The target is a bacterial HPr domain-containing protein.

Target sequence: MRKPSTKYCAKKTKSFKIVNNSGLHARAAAEFVKVAKKFPADIAVKKGALSVNGKSILAVLMLGAENGDTIEIEATGPKAEEALKHLEELIQAGFHE

Starting nanobody, numbered sequentially along the chain: DVQLVESGGGVVQPGGSLRLSCVASGYIDSNFSFGWYRQAPGKEREKVAHIYSDGLPYYADSAKGRFTISRDESKNTVYLQMNSLRPEDTAAYYCRAYSLDLSATYWGQGTLVTVSS

Predicted structure:
Amino acid sequence: MRKPSTKYCAKKTKSFKIVNNSGLHARAAAEFVKVAKKFPADIAVKKGALSVNGKSILAVLMLGAENGDTIEIEATGPKAEEALKHLEELIQAGFHE
Amino acid sequence: DVQLVESGGGVVQPGGSLRLSCVASGYIDSNFSFGWYRQAPGKEREKVAHIYSDGLPYYADSAKGRFTISRDESKNTVYLQMNSLRPEDTAAYYCRAYSLDLSATYWGQGTLVTVSS
Repeated sequence: MRKPSTKYCAKKTKSFKIVNNSGLHARAAAEFVKVAKKFPADIAVKKGALSVNGKSILAVLMLGAENGDTIEIEATGPKAEEALKHLEELIQAGFHE
Repeated sequence: DVQLVESGGGVVQPGGSLRLSCVASGYIDSNFSFGWYRQAPGKEREKVAHIYSDGLPYYADSAKGRFTISRDESKNTVYLQMNSLRPEDTAAYYCRAYSLDLSATYWGQGTLVTVSS
């Protein structure tokens, strides 16, 4: 049984510019979600006024982030800092594309 | 600053193995990730493998099951073990480093791998 994240509400937030030409499309979104799901922290991804569940492929796709857009990632709970570092490395690697 | 020097490339027959090395010098710490990329003649550079700062690996579909990325932090060296090589693996292989603390990317000069009979 996973521990509730509220007691471990270490909230970490960082913004990243999308660097791959295709942006956060189906393949990049799938890779994002795969990485995000490795961590117990809750992951929210924001662009402008939109905030979506970073562990939902459909939600991430609906964000509509393109090359040059800035997204904000908020990780809350256990391993939040580690999750954010991993996602930063992924984004800066162009989602391995 | 940070410098990356690749080695271990060469000419091998199909089915053979090579181990590439990427030696990093300069200010290297635990907040670096590394990757191997390759570029065949007339093609765009593509990712082969990545190792995150926490040691977790990623492999492109073309590399899964055949290639292994690893890091020896005591030697500041990243390896790519390449097994069951195929002619389509022929390319220049490049090491890349990313510094989380500096938000900076570094590239090596590359090492050539040729797979032919």

All effects on binding described here, like the structures behind them, are computed predictions rather than laboratory measurements.

## Mutant 1: positions 29 and 54

Q: The binder's Asp29, in CDR1, has no steady target contact, while Asp54, in CDR2, hydrogen-bonds to target His86. What happens with asparagine in place of Asp29 and serine in place of Asp54?

A: The mutant ranks better and becomes the parent. Asn29 makes no lasting contact either, and Ser54 only grazes His86. Shedding two negative charges may suit a target helix bearing several glutamates, but neither substitution is tested alone.

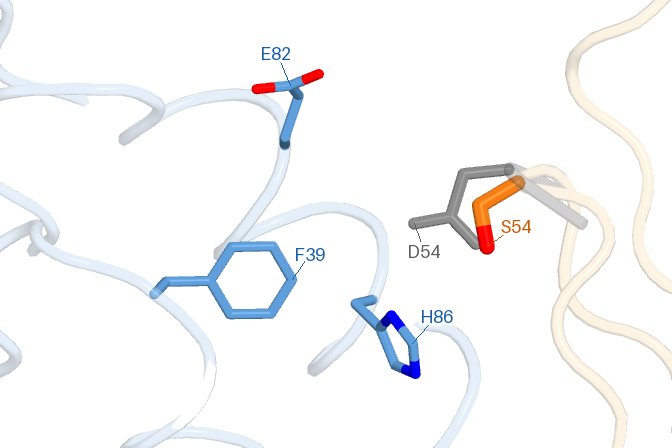
Serine in place of Asp54 near target Phe39, Glu82 and His86, with the old side chain gray, the new one orange and target residues blue. These views use one predicted model apiece and draw its polar contacts as dashes; the text goes by what most predictions agree on, which may be fewer bonds.

## Mutant 2: positions 33 and 98

Q: The binder's Ser33 (CDR1) touches and hydrogen-bonds to target Glu89. Tyr98 (CDR3) hydrogen-bonds to target Glu88 and rests against it and Gln92. How do leucine in place of Ser33 and lysine in place of Tyr98 fare?

A: Predicted binding is far weaker, and the parent stays. No reliable complex emerges. Losing both hydroxyls that bond to these glutamates is a plausible cause.

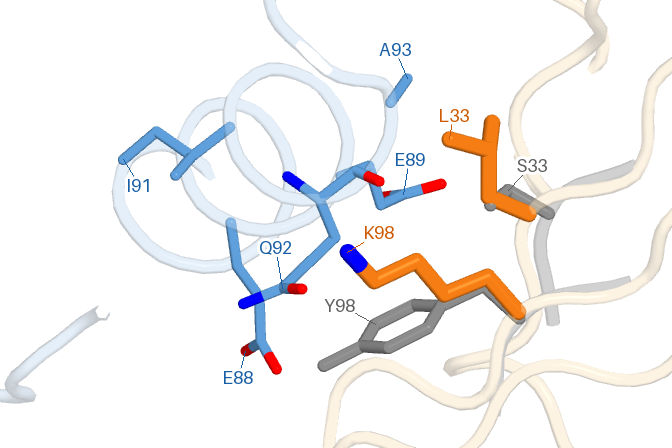
Leucine at 33 and lysine at 98, overlaid on the parent's pose near target Glu88, Glu89 and Gln92.

## Mutant 3: positions 52 and 98

Q: The binder's Tyr52 (CDR2) lies against target His86, Glu89, Leu90 and His96, hydrogen-bonding to the last. Tyr98 meets target Glu88 and Gln92. What follows from serine in place of Tyr52 and isoleucine in place of Tyr98?

A: This mutant scores far below the parent and cannot be placed with confidence. Both aromatic rings are gone, and serine is probably too short to reach His96. Either loss could be responsible.

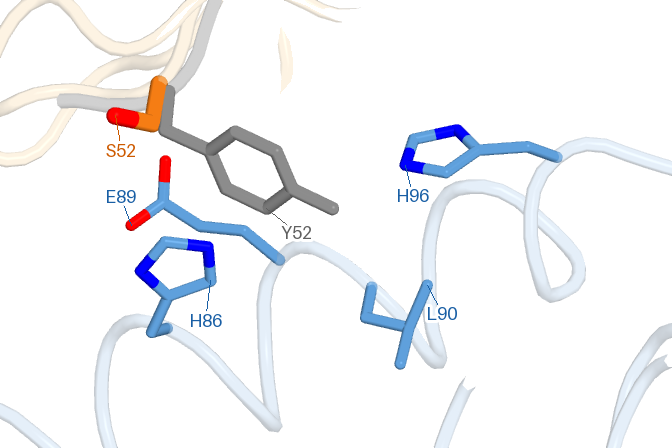
Serine in place of Tyr52, overlaid on the parent's pose near target His86, Glu89, Leu90 and His96.

## Mutant 4: position 52

Q: What does arginine in place of the binder's Tyr52 do by itself, given the tyrosine's contacts with target His86, Glu89, Leu90 and His96?

A: Computed binding goes down sharply, and the binding geometry becomes uncertain. Arginine could in principle pair with Glu89, but this partly nonpolar site seems to need tyrosine's flat, hydroxyl-tipped ring.

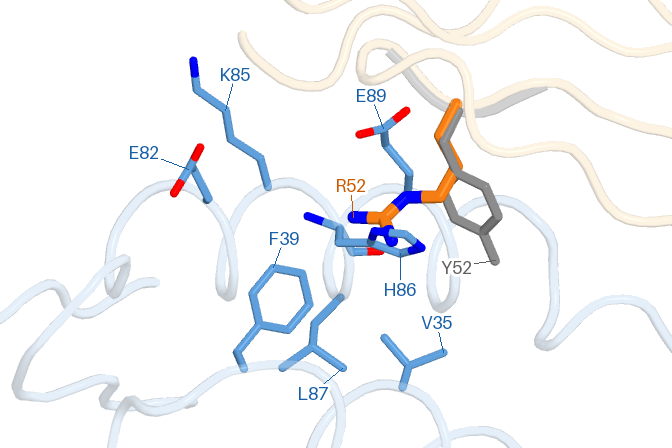
Arginine in place of Tyr52, overlaid on the parent's pose near target Lys85, His86 and Glu89.

## Mutant 5: positions 56 and 103

Q: The binder's Leu56 (CDR2) touches target His86, and Ser103 (CDR3) just brushes target Lys14 and Glu88. What comes of tryptophan in place of Leu56 and glutamate in place of Ser103?

A: The calculation favors the mutant, and both substitutions carry forward. Trp56 spreads across target Lys38, Phe39 and His86, while Glu103 forms a salt bridge with Lys14. The broader ring and the charge pair may each help, apparently outweighing Glu103's nearness to the like-charged Glu88 and a lost hydrogen bond from binder Lys47 to the backbone of target Ala93.

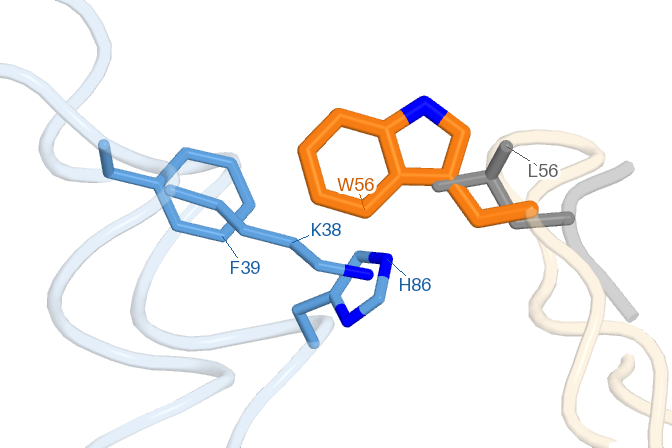
Tryptophan in place of Leu56, with target Lys38, Phe39 and His86.

## Mutant 6: position 32

Q: The binder's Phe32 (CDR1) has no persistent contact with the target. Does threonine in place of Phe32 matter?

A: The mutant ranks about level with the parent, which is kept. Thr32 also stays clear of the target, which probably explains the indifference. Binder Lys47 regains its bond to the backbone of target Ala93, without evident benefit.

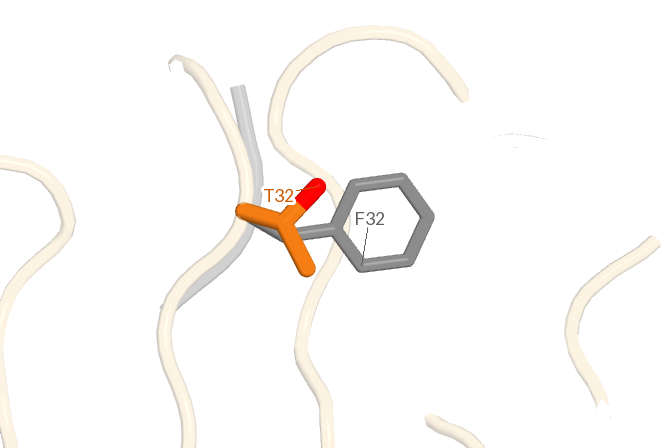
Threonine in place of Phe32, with no target residue near enough to draw.

## Mutant 7: position 54

Q: In the current parent, Ser54 hydrogen-bonds to target His86. What is the effect of tyrosine in place of Ser54?

A: The mutant is strongly disfavored by the calculation, which finds no dependable docking. Aspartate and serine both fit here, so the large ring may simply lack room beside the target helix.

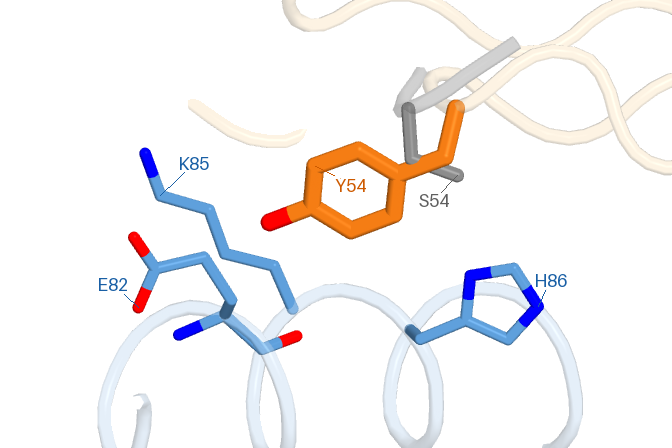
Tyrosine in place of Ser54, with target Glu82, Lys85 and His86.

## Mutant 8: positions 52 and 56

Q: The binder's Tyr52 contacts target His86, Glu89 and Leu90 and hydrogen-bonds to His96, while Trp56 covers target Lys38, Phe39 and His86. What if phenylalanine stands in place of both?

A: It ranks far worse than the parent. Phe52 keeps the same neighbors but cannot hydrogen-bond to His96, and Phe56 reaches Lys38 and His86 but not Phe39. Binder Lys47 again bonds to the backbone of target Ala93. The missing hydroxyl, the smaller ring at 56, or both may account for the drop.

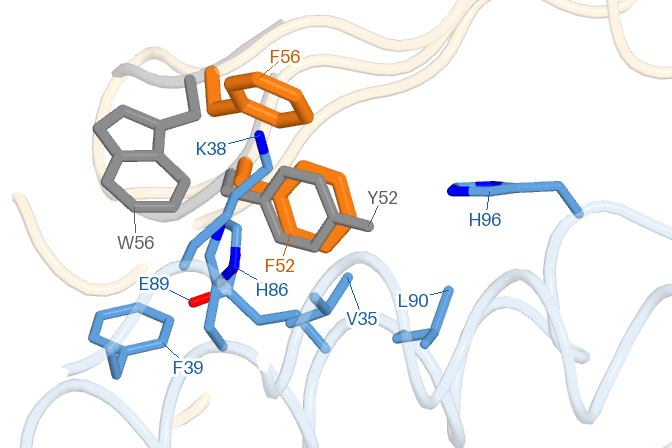
Phenylalanine in place of Tyr52 and Trp56, with target Lys38, Phe39, His86, Leu90 and His96.

## Mutant 9: positions 56 and 98

Q: The binder's Trp56 lies over target Lys38, Phe39 and His86, and Tyr98 engages target Glu88 and Gln92. How do tyrosine in place of Trp56 and valine in place of Tyr98 compare?

A: Predicted binding is much weaker, with no trustworthy arrangement of the two proteins. Valine cannot hydrogen-bond to Glu88, and tyrosine offers less surface than tryptophan, though these possible costs cannot be separated.

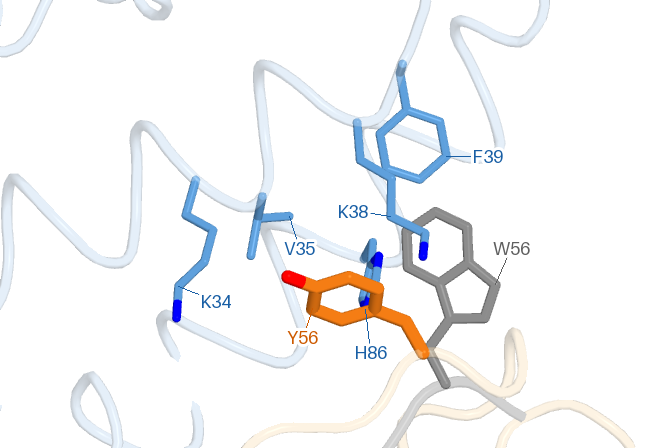
Tyrosine in place of Trp56, with target Val35, Lys38, Phe39 and His86.

## Mutant 10: positions 33 and 98

Q: The binder's Ser33 and Tyr98 hydrogen-bond to target Glu89 and Glu88, respectively. What results from histidine in place of each?

A: The mutant scores below the parent. His33 touches Glu89 and target Gln92, hydrogen-bonding only to Gln92, and His98 touches just Gln92. Binder Arg96 loses its bond to the Gln92 backbone, and Glu103 parts from both target Lys14 and Glu88, while Lys47 gains the bond to target Ala93. The histidines seem to preserve docking but make poor replacements for the two hydroxyl bonds.

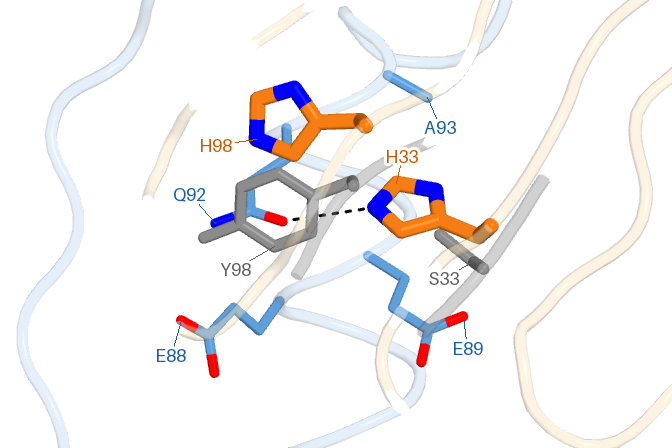
Histidine in place of Ser33 and Tyr98, with target Glu88, Glu89 and Gln92.

## Mutant 11: positions 52 and 98

Q: The binder's Tyr52 spans target His86, Glu89, Leu90 and His96, and Tyr98 meets Glu88 and Gln92. What about arginine in place of Tyr52 together with tryptophan in place of Tyr98?

A: Computed binding goes down steeply, and the complex is poorly defined. Arg52 alone did the same to an earlier parent, so this says little about tryptophan except that it offers no rescue.

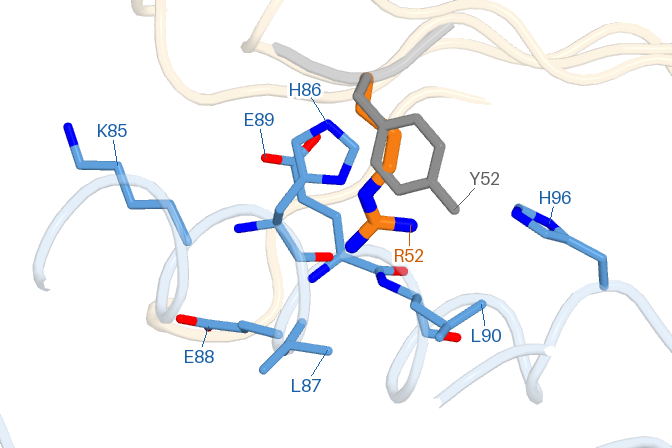
Arginine in place of Tyr52, overlaid on the parent's pose near target His86, Glu89, Leu90 and His96.

## Mutant 12: positions 58 and 96

Q: The binder's Tyr58 (CDR2) leans on target His96, and the binder's Arg96 (CDR3) hydrogen-bonds to the backbone of target Gln92. What happens with glycine in place of Tyr58 and glutamate in place of Arg96?

A: The mutant ranks far worse, and its placement is unresolved. Glycine removes a ring from beside His96 and may loosen the loop, while glutamate brings negative charge toward an acidic helix. Either could hurt.

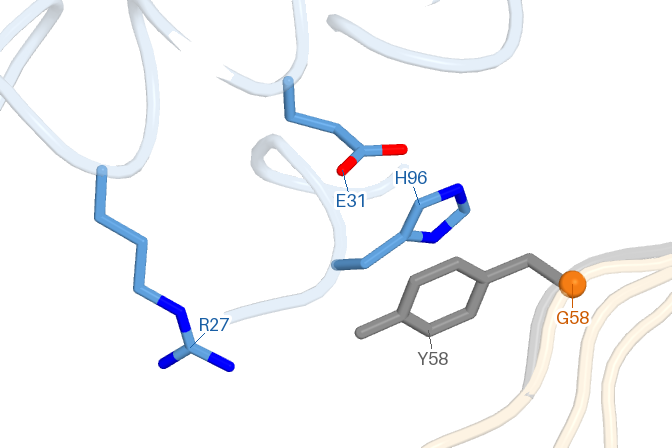
Glycine in place of Tyr58, overlaid on the parent's pose near target Arg27, Glu31 and His96.

## Mutant 13: positions 54 and 100

Q: The binder's Ser54 bonds to target His86, and Leu100 (CDR3) nestles against target Lys85, Glu88 and Glu89. How do arginine in place of Ser54 and phenylalanine in place of Leu100 perform?

A: The calculation heavily disfavors the pair and settles on no clear binding mode. Crowding at 54 would echo the tyrosine result, so phenylalanine's own effect remains unknown.

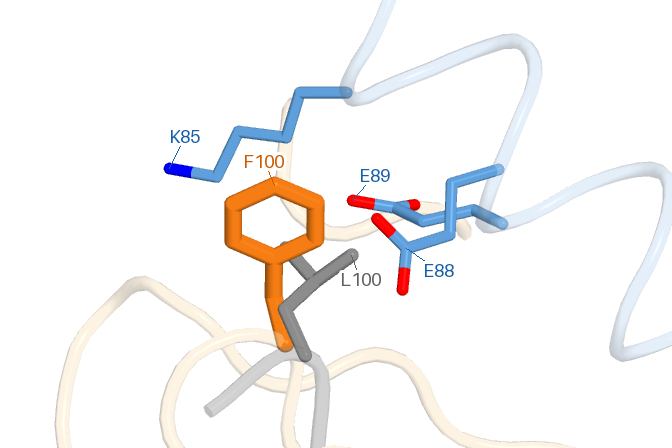
Phenylalanine in place of Leu100, with target Lys85, Glu88 and Glu89.

## Mutant 14: positions 54 and 58

Q: The binder's Ser54 and Tyr58 contact target His86 and His96, respectively. What follows from glutamine in place of Ser54 and threonine in place of Tyr58?

A: The mutant scores far below the parent, without a credible docked structure. A longer side chain at 54 and a missing ring at 58 are both plausible causes.

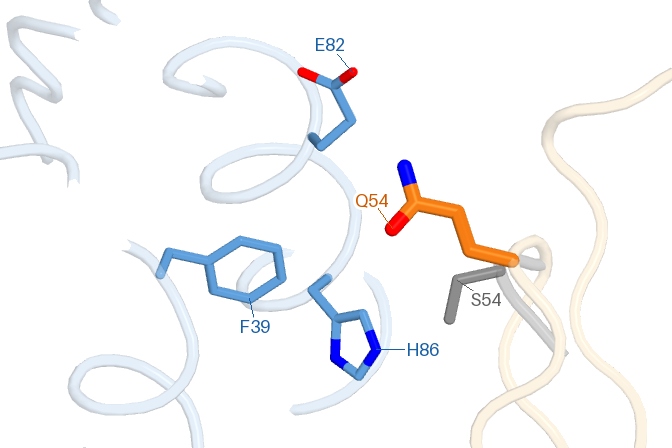
Glutamine in place of Ser54, overlaid on the parent's pose near target Phe39, Glu82 and His86.

## Mutant 15: positions 52 and 58

Q: The binder's Tyr52 hydrogen-bonds to target His96, and Tyr58 rests against that same residue. What do phenylalanine in place of Tyr52 and leucine in place of Tyr58 do?

A: Predicted binding is far weaker. Phe52 still touches target His86, Glu89 and Leu90, and Leu58 touches His96, but His96 loses its hydrogen bonds from both position 52 and binder Lys47. Both Phe52 mutants fare badly, which points to the hydroxyl, although neither isolates it.

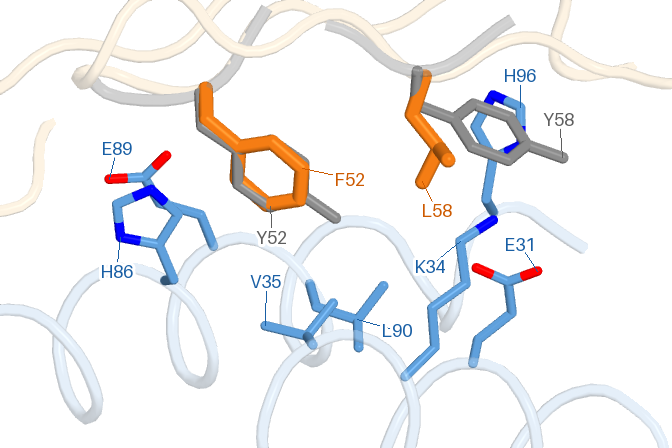
Phenylalanine at 52 and leucine at 58, with target His86, Glu89, Leu90 and His96.

## Mutant 16: position 96

Q: The binder's Arg96 hydrogen-bonds to the backbone of target Gln92. What is the effect of serine in place of Arg96?

A: Computed binding goes up, and the substitution is kept. Ser96 has no steady target contact, so the contacts do not explain the gain. The arginine's bond is evidently dispensable in the model.

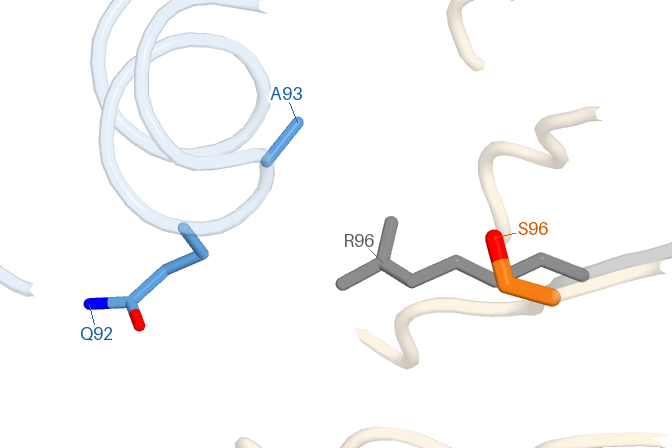
Serine in place of Arg96, with target Gln92 and Ala93.

## What the predictions favor

Mutant 16 is the best design, ranking far better than the start with a confidently modelled interface. It carries Asn29, Ser54, Trp56, Ser96 and Glu103.

Final sequence: DVQLVESGGGVVQPGGSLRLSCVASGYINSNFSFGWYRQAPGKEREKVAHIYSSGWPYYADSAKGRFTISRDESKNTVYLQMNSLRPEDTAAYYCSAYSLDLEATYWGQGTLVTVSS

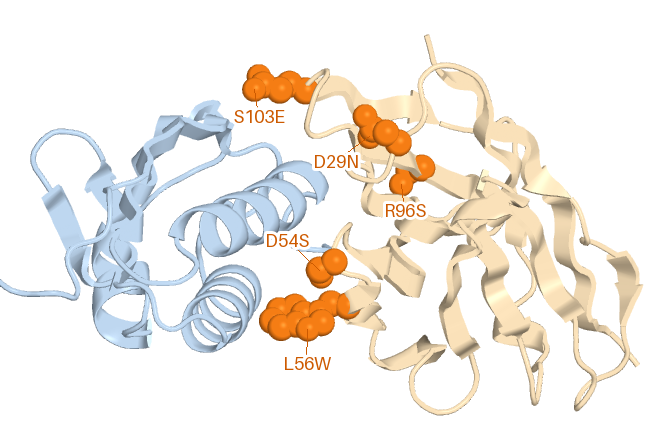
The final complex, with the target pale blue, the binder pale orange and the side chains that differ from the start as orange spheres.

The predictions favor a binder that grips the target helix from Lys85 to Gln92 and encloses the loop residue His96. Tyrosine at binder position 52 has the clearest support, lying against target His86, Glu89 and Leu90 while hydrogen-bonding to His96. The binder's framework Lys47, His50 and Tyr58 also surround that histidine.

Along the helix, hydroxyls appear to suit the target's glutamates: binder Ser33 and Ser53 bond to Glu89 and Tyr98 to Glu88, with Leu100 supplying nonpolar contact. At the edges, the favored pairing is a broad Trp56, now against target Val35, Lys38 and His86, and an acidic Glu103 facing target Lys14. Small serines suit binder positions 54 and 96.

The calculation argues against bulk at 54 and arginine at 52. Every mutant that replaces Tyr52, Tyr58 or Tyr98 is disfavored, so all three are best kept, although the evidence for the latter two comes only from paired substitutions.